# Fitting a nanobody to a GIY-YIG domain

How does a binder grip a surface where nonpolar side chains, exposed backbone and charged residues lie side by side? Covering a greasy group releases water favorably, while covering a polar one is costly unless it finds a new partner. That was the problem posed by a site spanning strands, helices and a loop of a bacterial GIY-YIG domain-containing protein. All structures and binding outcomes here were computed, not measured at the bench.

The target sequence: MWYVYLLRCADATLYCGVTTDMERRLREHNAGSRGAKYTRARRPVELVCCVAQPDASSACRLEREVKQRPRAEKAAFLLARAERPPEEE

The starting nanobody: EVQLVESGGGLVQPGGSLTLSCAASGFVSGIKVMAWYRQAPGKKRELVAGILGDGEKVYMDSVKGRFTISRDNAKNSVYLQMNSLRAEDTAVYYCAANVFSGSKSEFYWGQGTLVTVSS

Residues are numbered sequentially along each chain, without an antibody numbering scheme. Each trial mutated the best design so far, which we will call the parent.

## CDR3 and the edge of the site

The first trial changed binder Ser103 to Met and Phe107 to Tyr. Were the binder to take on both, the predicted result would be essentially no change in binding. Position 103 still lay against target Asp21 and kept its backbone hydrogen bond with Met22, which needs no particular side chain. Tyr107 preserved the ring's contacts with target Leu79 and Ala82 and added a hydrogen bond to the Cys50 backbone, perhaps only repaying the water its hydroxyl gave up. Neither mutation was kept.

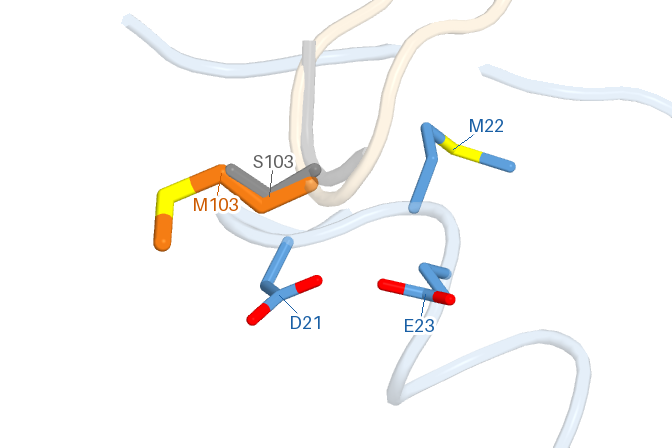
Binder Ser103 to Met, with the old side chain in gray, the new in orange, and target Asp21, Met22 and Glu23 in blue. Each close-up shows one of several predicted models, with close polar atoms joined by dashes; the discussion ignores those that don't recur across predictions.

Computationally, the binder carrying Lys104 to Arg bound comparably to the parent. Both positive side chains only grazed target Tyr3. New contacts elsewhere, including a salt bridge from binder Glu56 to target Arg8, brought no evident benefit, and the parent stayed.

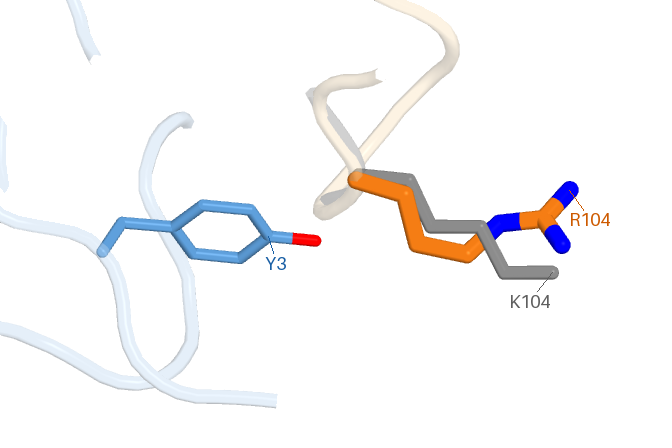
Binder Lys104 to Arg, beside target Tyr3.

## CDR2, between strand and helix

The predicted effect of Leu52 to Glu on binding, judged against the parent, was a reduction. The leucine had rested against target Val48 and Ala75. Glutamate exchanged those contacts for a salt bridge with target Arg8, and neighboring binder Gly53 lost its backbone hydrogen bond to target Val48. The charge pair probably could not repay the lost nonpolar packing, so Leu52 remained.

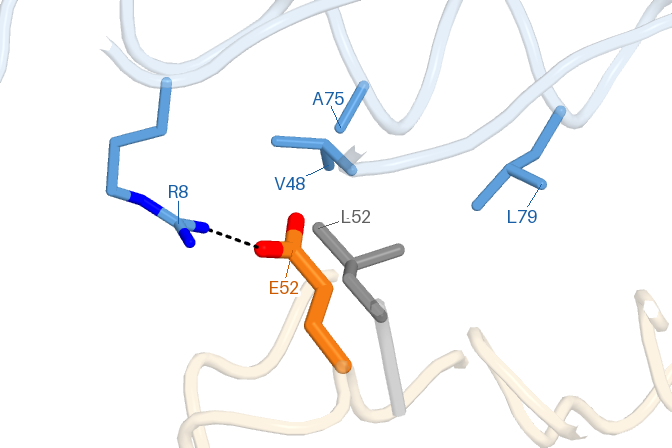
Binder Leu52 to Glu, with target Arg8, Val48, Ala75 and Leu79.

Let's talk about Asp54 to Tyr. It left predicted binding about the same. Aspartate had touched target Arg8 and Glu46, forming a salt bridge with the arginine. Tyrosine gave up the bridge but kept both neighbors and reached target Val48, which suggested an even trade. It was not carried forward.

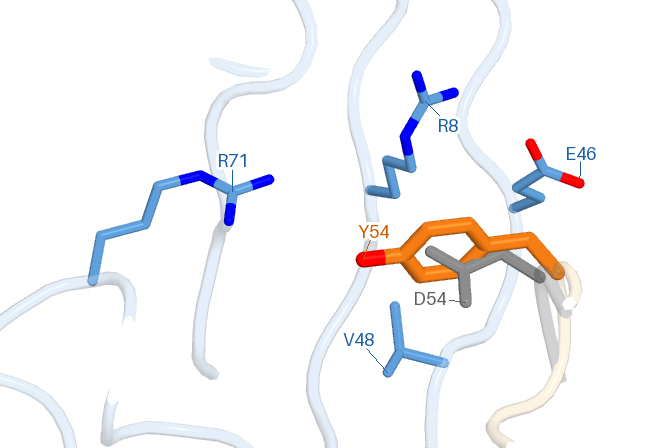
Binder Asp54 to Tyr, among target Arg8, Glu46, Val48 and Arg71.

With Val58 to Phe, the modelled binder appeared to hold the target more tightly. Valine had scarcely reached Ala75 and Ala76 on the target helix, whereas phenylalanine lay against Ala76 and Leu79. The longer, flat side chain plausibly closed a gap over this nonpolar face, although contacts also shifted elsewhere. This design became the parent.

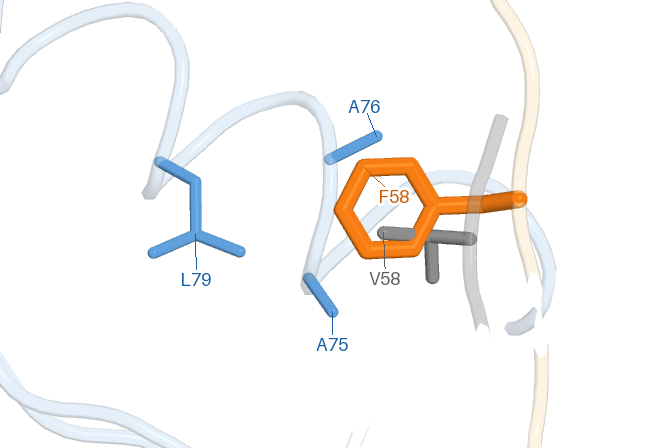
Binder Val58 to Phe, with target Ala75, Ala76 and Leu79.

## CDR1 and CDR3 along the target strand

Next came Lys32 to Leu together with Ser105 to Ala. Were the binder to adopt this pair, the expected result would be a large improvement in binding. In CDR1, lysine had contacted only target Leu47, while leucine spread across Leu47, Val48 and Cys49, a good chemical match for an uncharged side chain. In CDR3, alanine stayed against target Tyr3 and Cys50, without the hydrogen bond that Ser105 had made to the Cys50 backbone. Neither mutation was tested alone, so the credit belonged to the pair, and both joined Phe58 in the new parent.

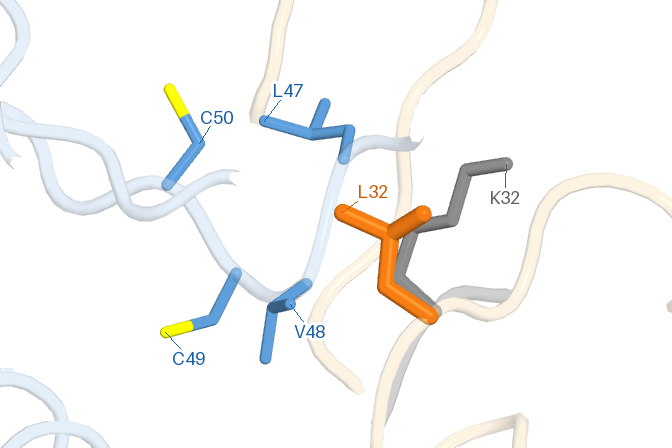
Binder Lys32 to Leu, along target Leu47, Val48, Cys49 and Cys50.

In the calculations, the binder carrying Phe100 to Leu bound about as well as the parent. The smaller CDR3 side chain lost target Glu23 but still met Met22 and Leu47. Covering those nonpolar residues apparently did not require a ring. The parent kept Phe100.

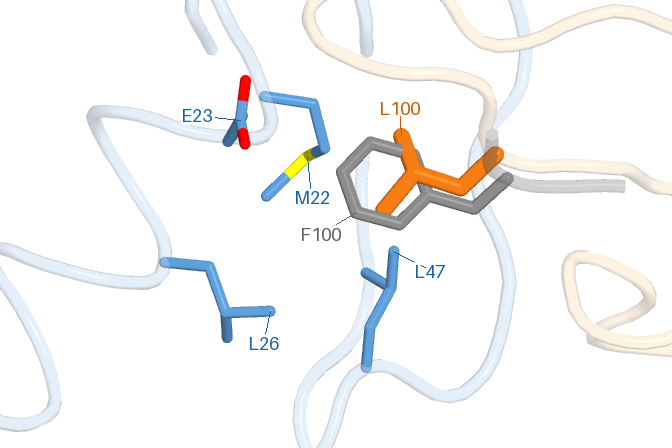
Binder Phe100 to Leu, with target Met22, Glu23, Leu26 and Leu47.

## The helix face and target Arg8

The effect of Phe58 to Trp, relative to the parent, was a reduction in computed binding. Tryptophan kept target Ala76 but lost Leu79. Considered alongside valine, this pointed to a matter of fit, with one side chain too short and the other perhaps too bulky to settle against Leu79. Phe58 stayed.

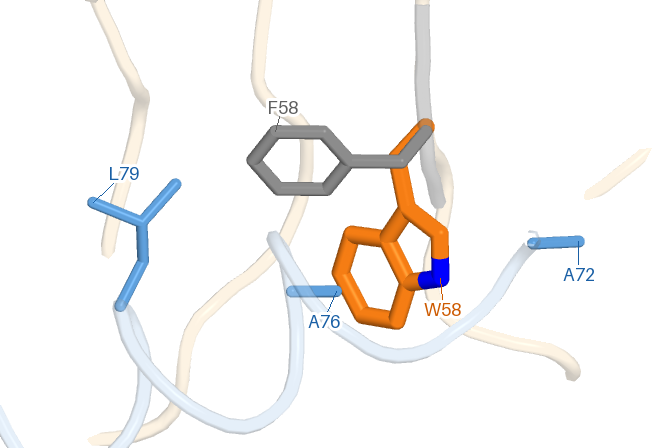
Binder Phe58 to Trp, with target Ala72, Ala76 and Leu79.

Let's turn to Asp54 to Asn. It made little difference to predicted binding. The neutral amide remained against target Arg8, with a hydrogen bond replacing the salt bridge. As with tyrosine, the negative charge seemed dispensable, though the parent retained it.

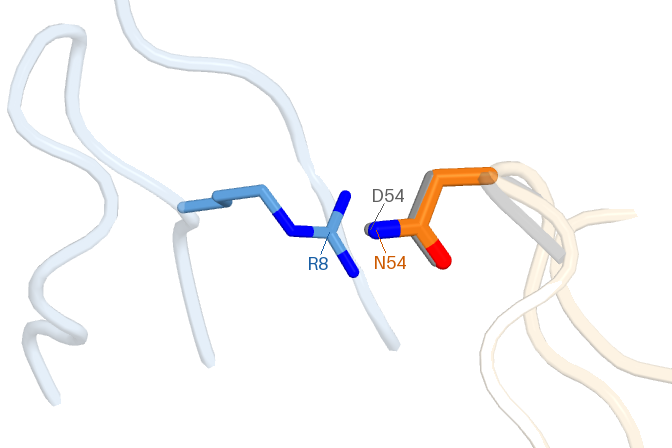
Binder Asp54 to Asn, beside target Arg8.

With Phe107 to Pro, the binder was predicted to bind far less tightly. The CDR3 ring had spanned target Val51, Leu79 and Ala82, where strand, helix and loop meet. Proline made no lasting contact, presumably leaving that nonpolar patch poorly covered, and it may also have strained the binder's backbone. The mutation was dropped.

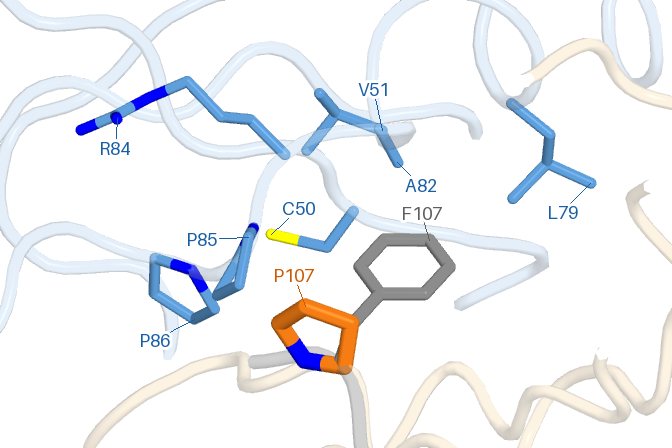
Binder Phe107 to Pro, with target residues including Val51, Leu79 and Ala82.

## Around target Cys49 and Cys50

Were the binder to take on Ala105 to Leu, the predicted result would be weaker binding. Leucine reached only the same target residues as alanine, Tyr3 and Cys50, while binder Leu32 lost touch with target Cys49. The extra bulk may have nudged the neighboring loop out of place. Alanine was retained.

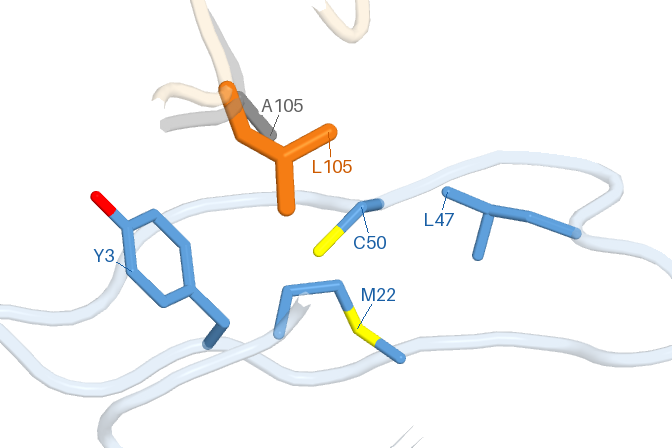
Binder Ala105 to Leu, with target Tyr3, Met22, Leu47 and Cys50.

Computationally, the binder carrying Phe58 to His and Ala105 to Met bound much less favorably than the parent. The more polar histidine kept target Ala76 but lost Leu79, as tryptophan had. Methionine kept target Cys50 and exchanged Tyr3 for Leu47, while binder Phe100 came away from target Met22 and Glu23. Poorer helix coverage, crowding at 105 or both could have been responsible, and the pair was discarded.

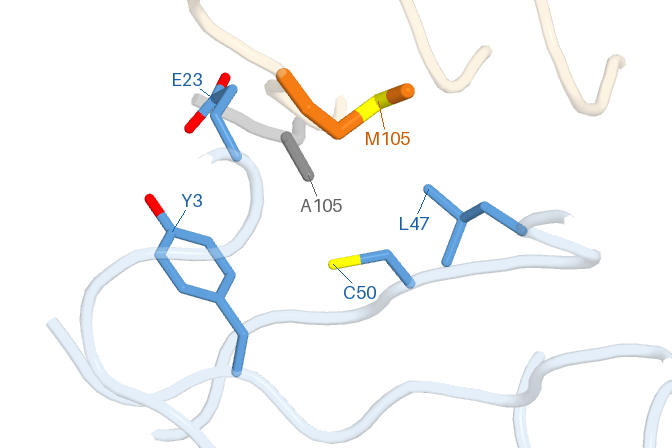
Binder Ala105 to Met, with target Tyr3, Glu23, Leu47 and Cys50.

The effect of Leu32 to Glu with Leu52 to Val, judged against the parent, was a large reduction in predicted binding. Glutamate merely brushed target Leu47 and gave up Val48 and Cys49, as might be expected of a charge facing a nonpolar strand. The shorter valine held target Val48 but no longer reached Ala75. Their shares of the loss could not be separated, and both leucines stayed.

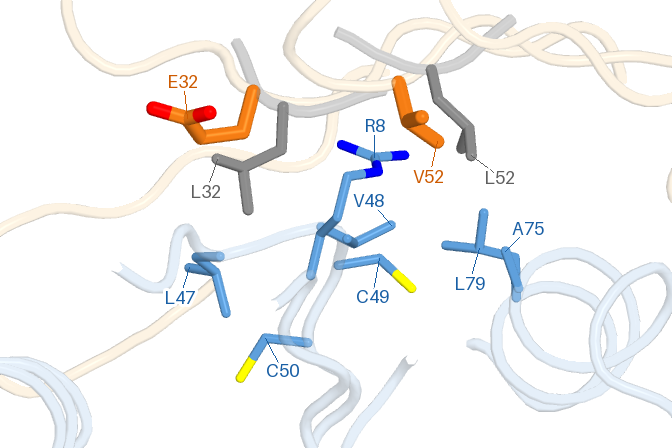
Binder Leu32 to Glu and Leu52 to Val, with target residues including Leu47, Val48, Cys49 and Ala75.

Let's talk about Ala105 to Asp with Phe107 to Val. The pair badly hurt predicted binding. Aspartate still lay against target Tyr3 and Cys50, but brought a charge with no salt bridge to offset it. Valine, like proline before it, lost the ring's hold on target Val51, Leu79 and Ala82. Either change could have been costly, and neither was kept.

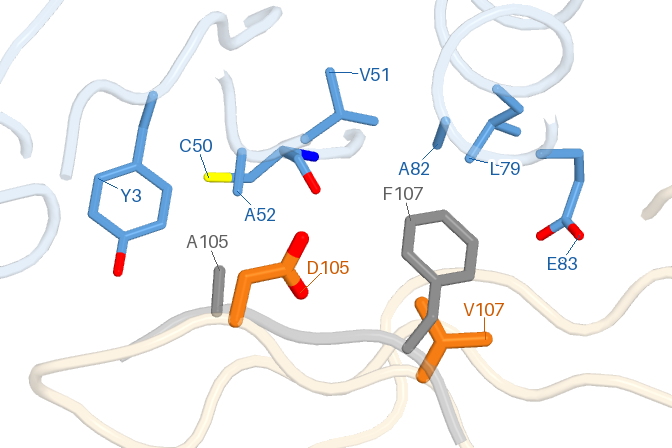
Binder Ala105 to Asp and Phe107 to Val, with target residues including Tyr3, Cys50, Val51, Leu79 and Ala82.

With Leu32 to Phe, the modelled binder appeared to bind less tightly. The ring met the same target residues, Leu47, Val48 and Cys49, but the surroundings shifted. Binder Phe100 lost target Leu47, binder Ala105 lost target Tyr3, and binder Asp54 approached the like charge of target Glu46. Accommodating the ring may have cost more than the restored backbone hydrogen bond at binder Gly53 returned. Leu32 remained.

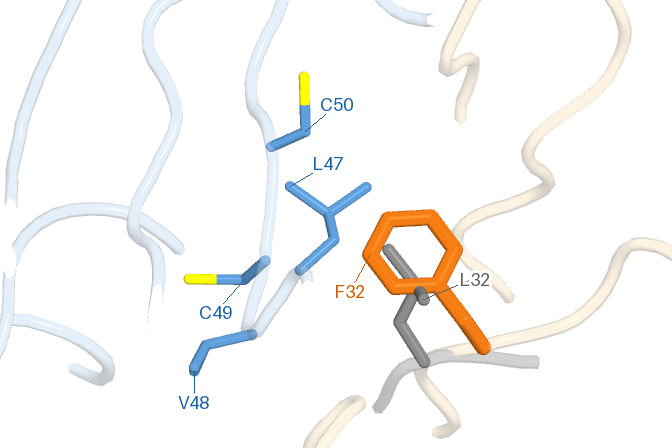
Binder Leu32 to Phe, along target Leu47, Val48, Cys49 and Cys50.

Were the binder to take on Gly102 to Asn and Ala105 to Gly, predicted binding would hardly change. Position 102 only skimmed target Glu23 in either form. Glycine at 105 loosened the contacts with target Tyr3 and Cys50, while binder Ser103 gained hydrogen bonds to target Asp21 and the Met22 backbone, possibly compensating. The parent stood.

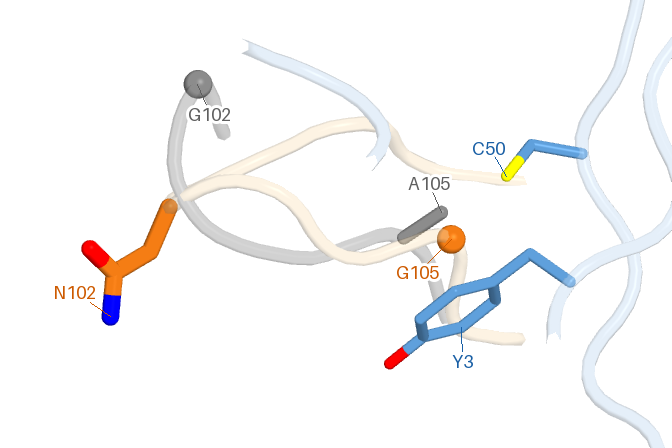
Binder Ala105 to Gly and Gly102 to Asn, with target Tyr3 and Cys50.

## The whole interface

The best design carried Lys32 to Leu, Val58 to Phe and Ser105 to Ala. It was predicted to bind far better than the starting nanobody, with a confidently modelled interface.

Its sequence: EVQLVESGGGLVQPGGSLTLSCAASGFVSGILVMAWYRQAPGKKRELVAGILGDGEKFYMDSVKGRFTISRDNAKNSVYLQMNSLRAEDTAVYYCAANVFSGSKAEFYWGQGTLVTVSS

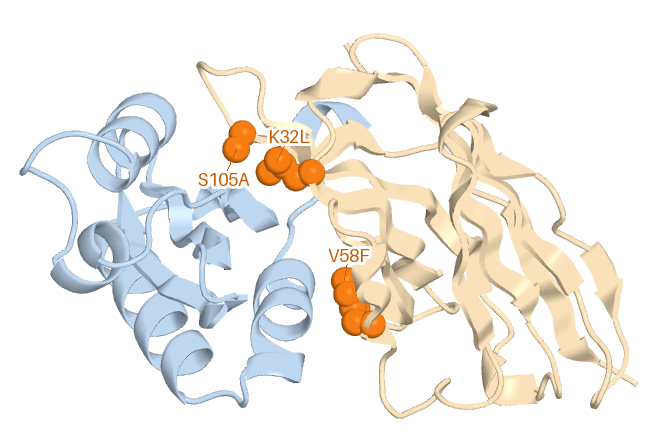
The final complex, with the target in pale blue, the binder in pale orange and the mutated side chains as orange spheres.

So what did this target want? The predictions favored well-fitted nonpolar side chains over its Leu47 to Val51 strand and the helix around Leu79. On the binder, that meant leucine at 32 and 52, phenylalanine at 58 and an aromatic ring at 107. Position 105 was best kept small, while 100 accepted leucine or phenylalanine and 54 did not need a charge. Binder framework residues Tyr37, Arg45, Leu47, Tyr94 and Trp109 also met the helix and following loop, although none was varied.

The predictions disfavored glutamate at 52, proline at 107 and extra bulk at 32, 58 or 105. Negative charge at 32 or 105 was also suspect, though tested only alongside other mutations. Above all, they favored preserving snug nonpolar packing over trading it for a salt bridge or a bigger side chain.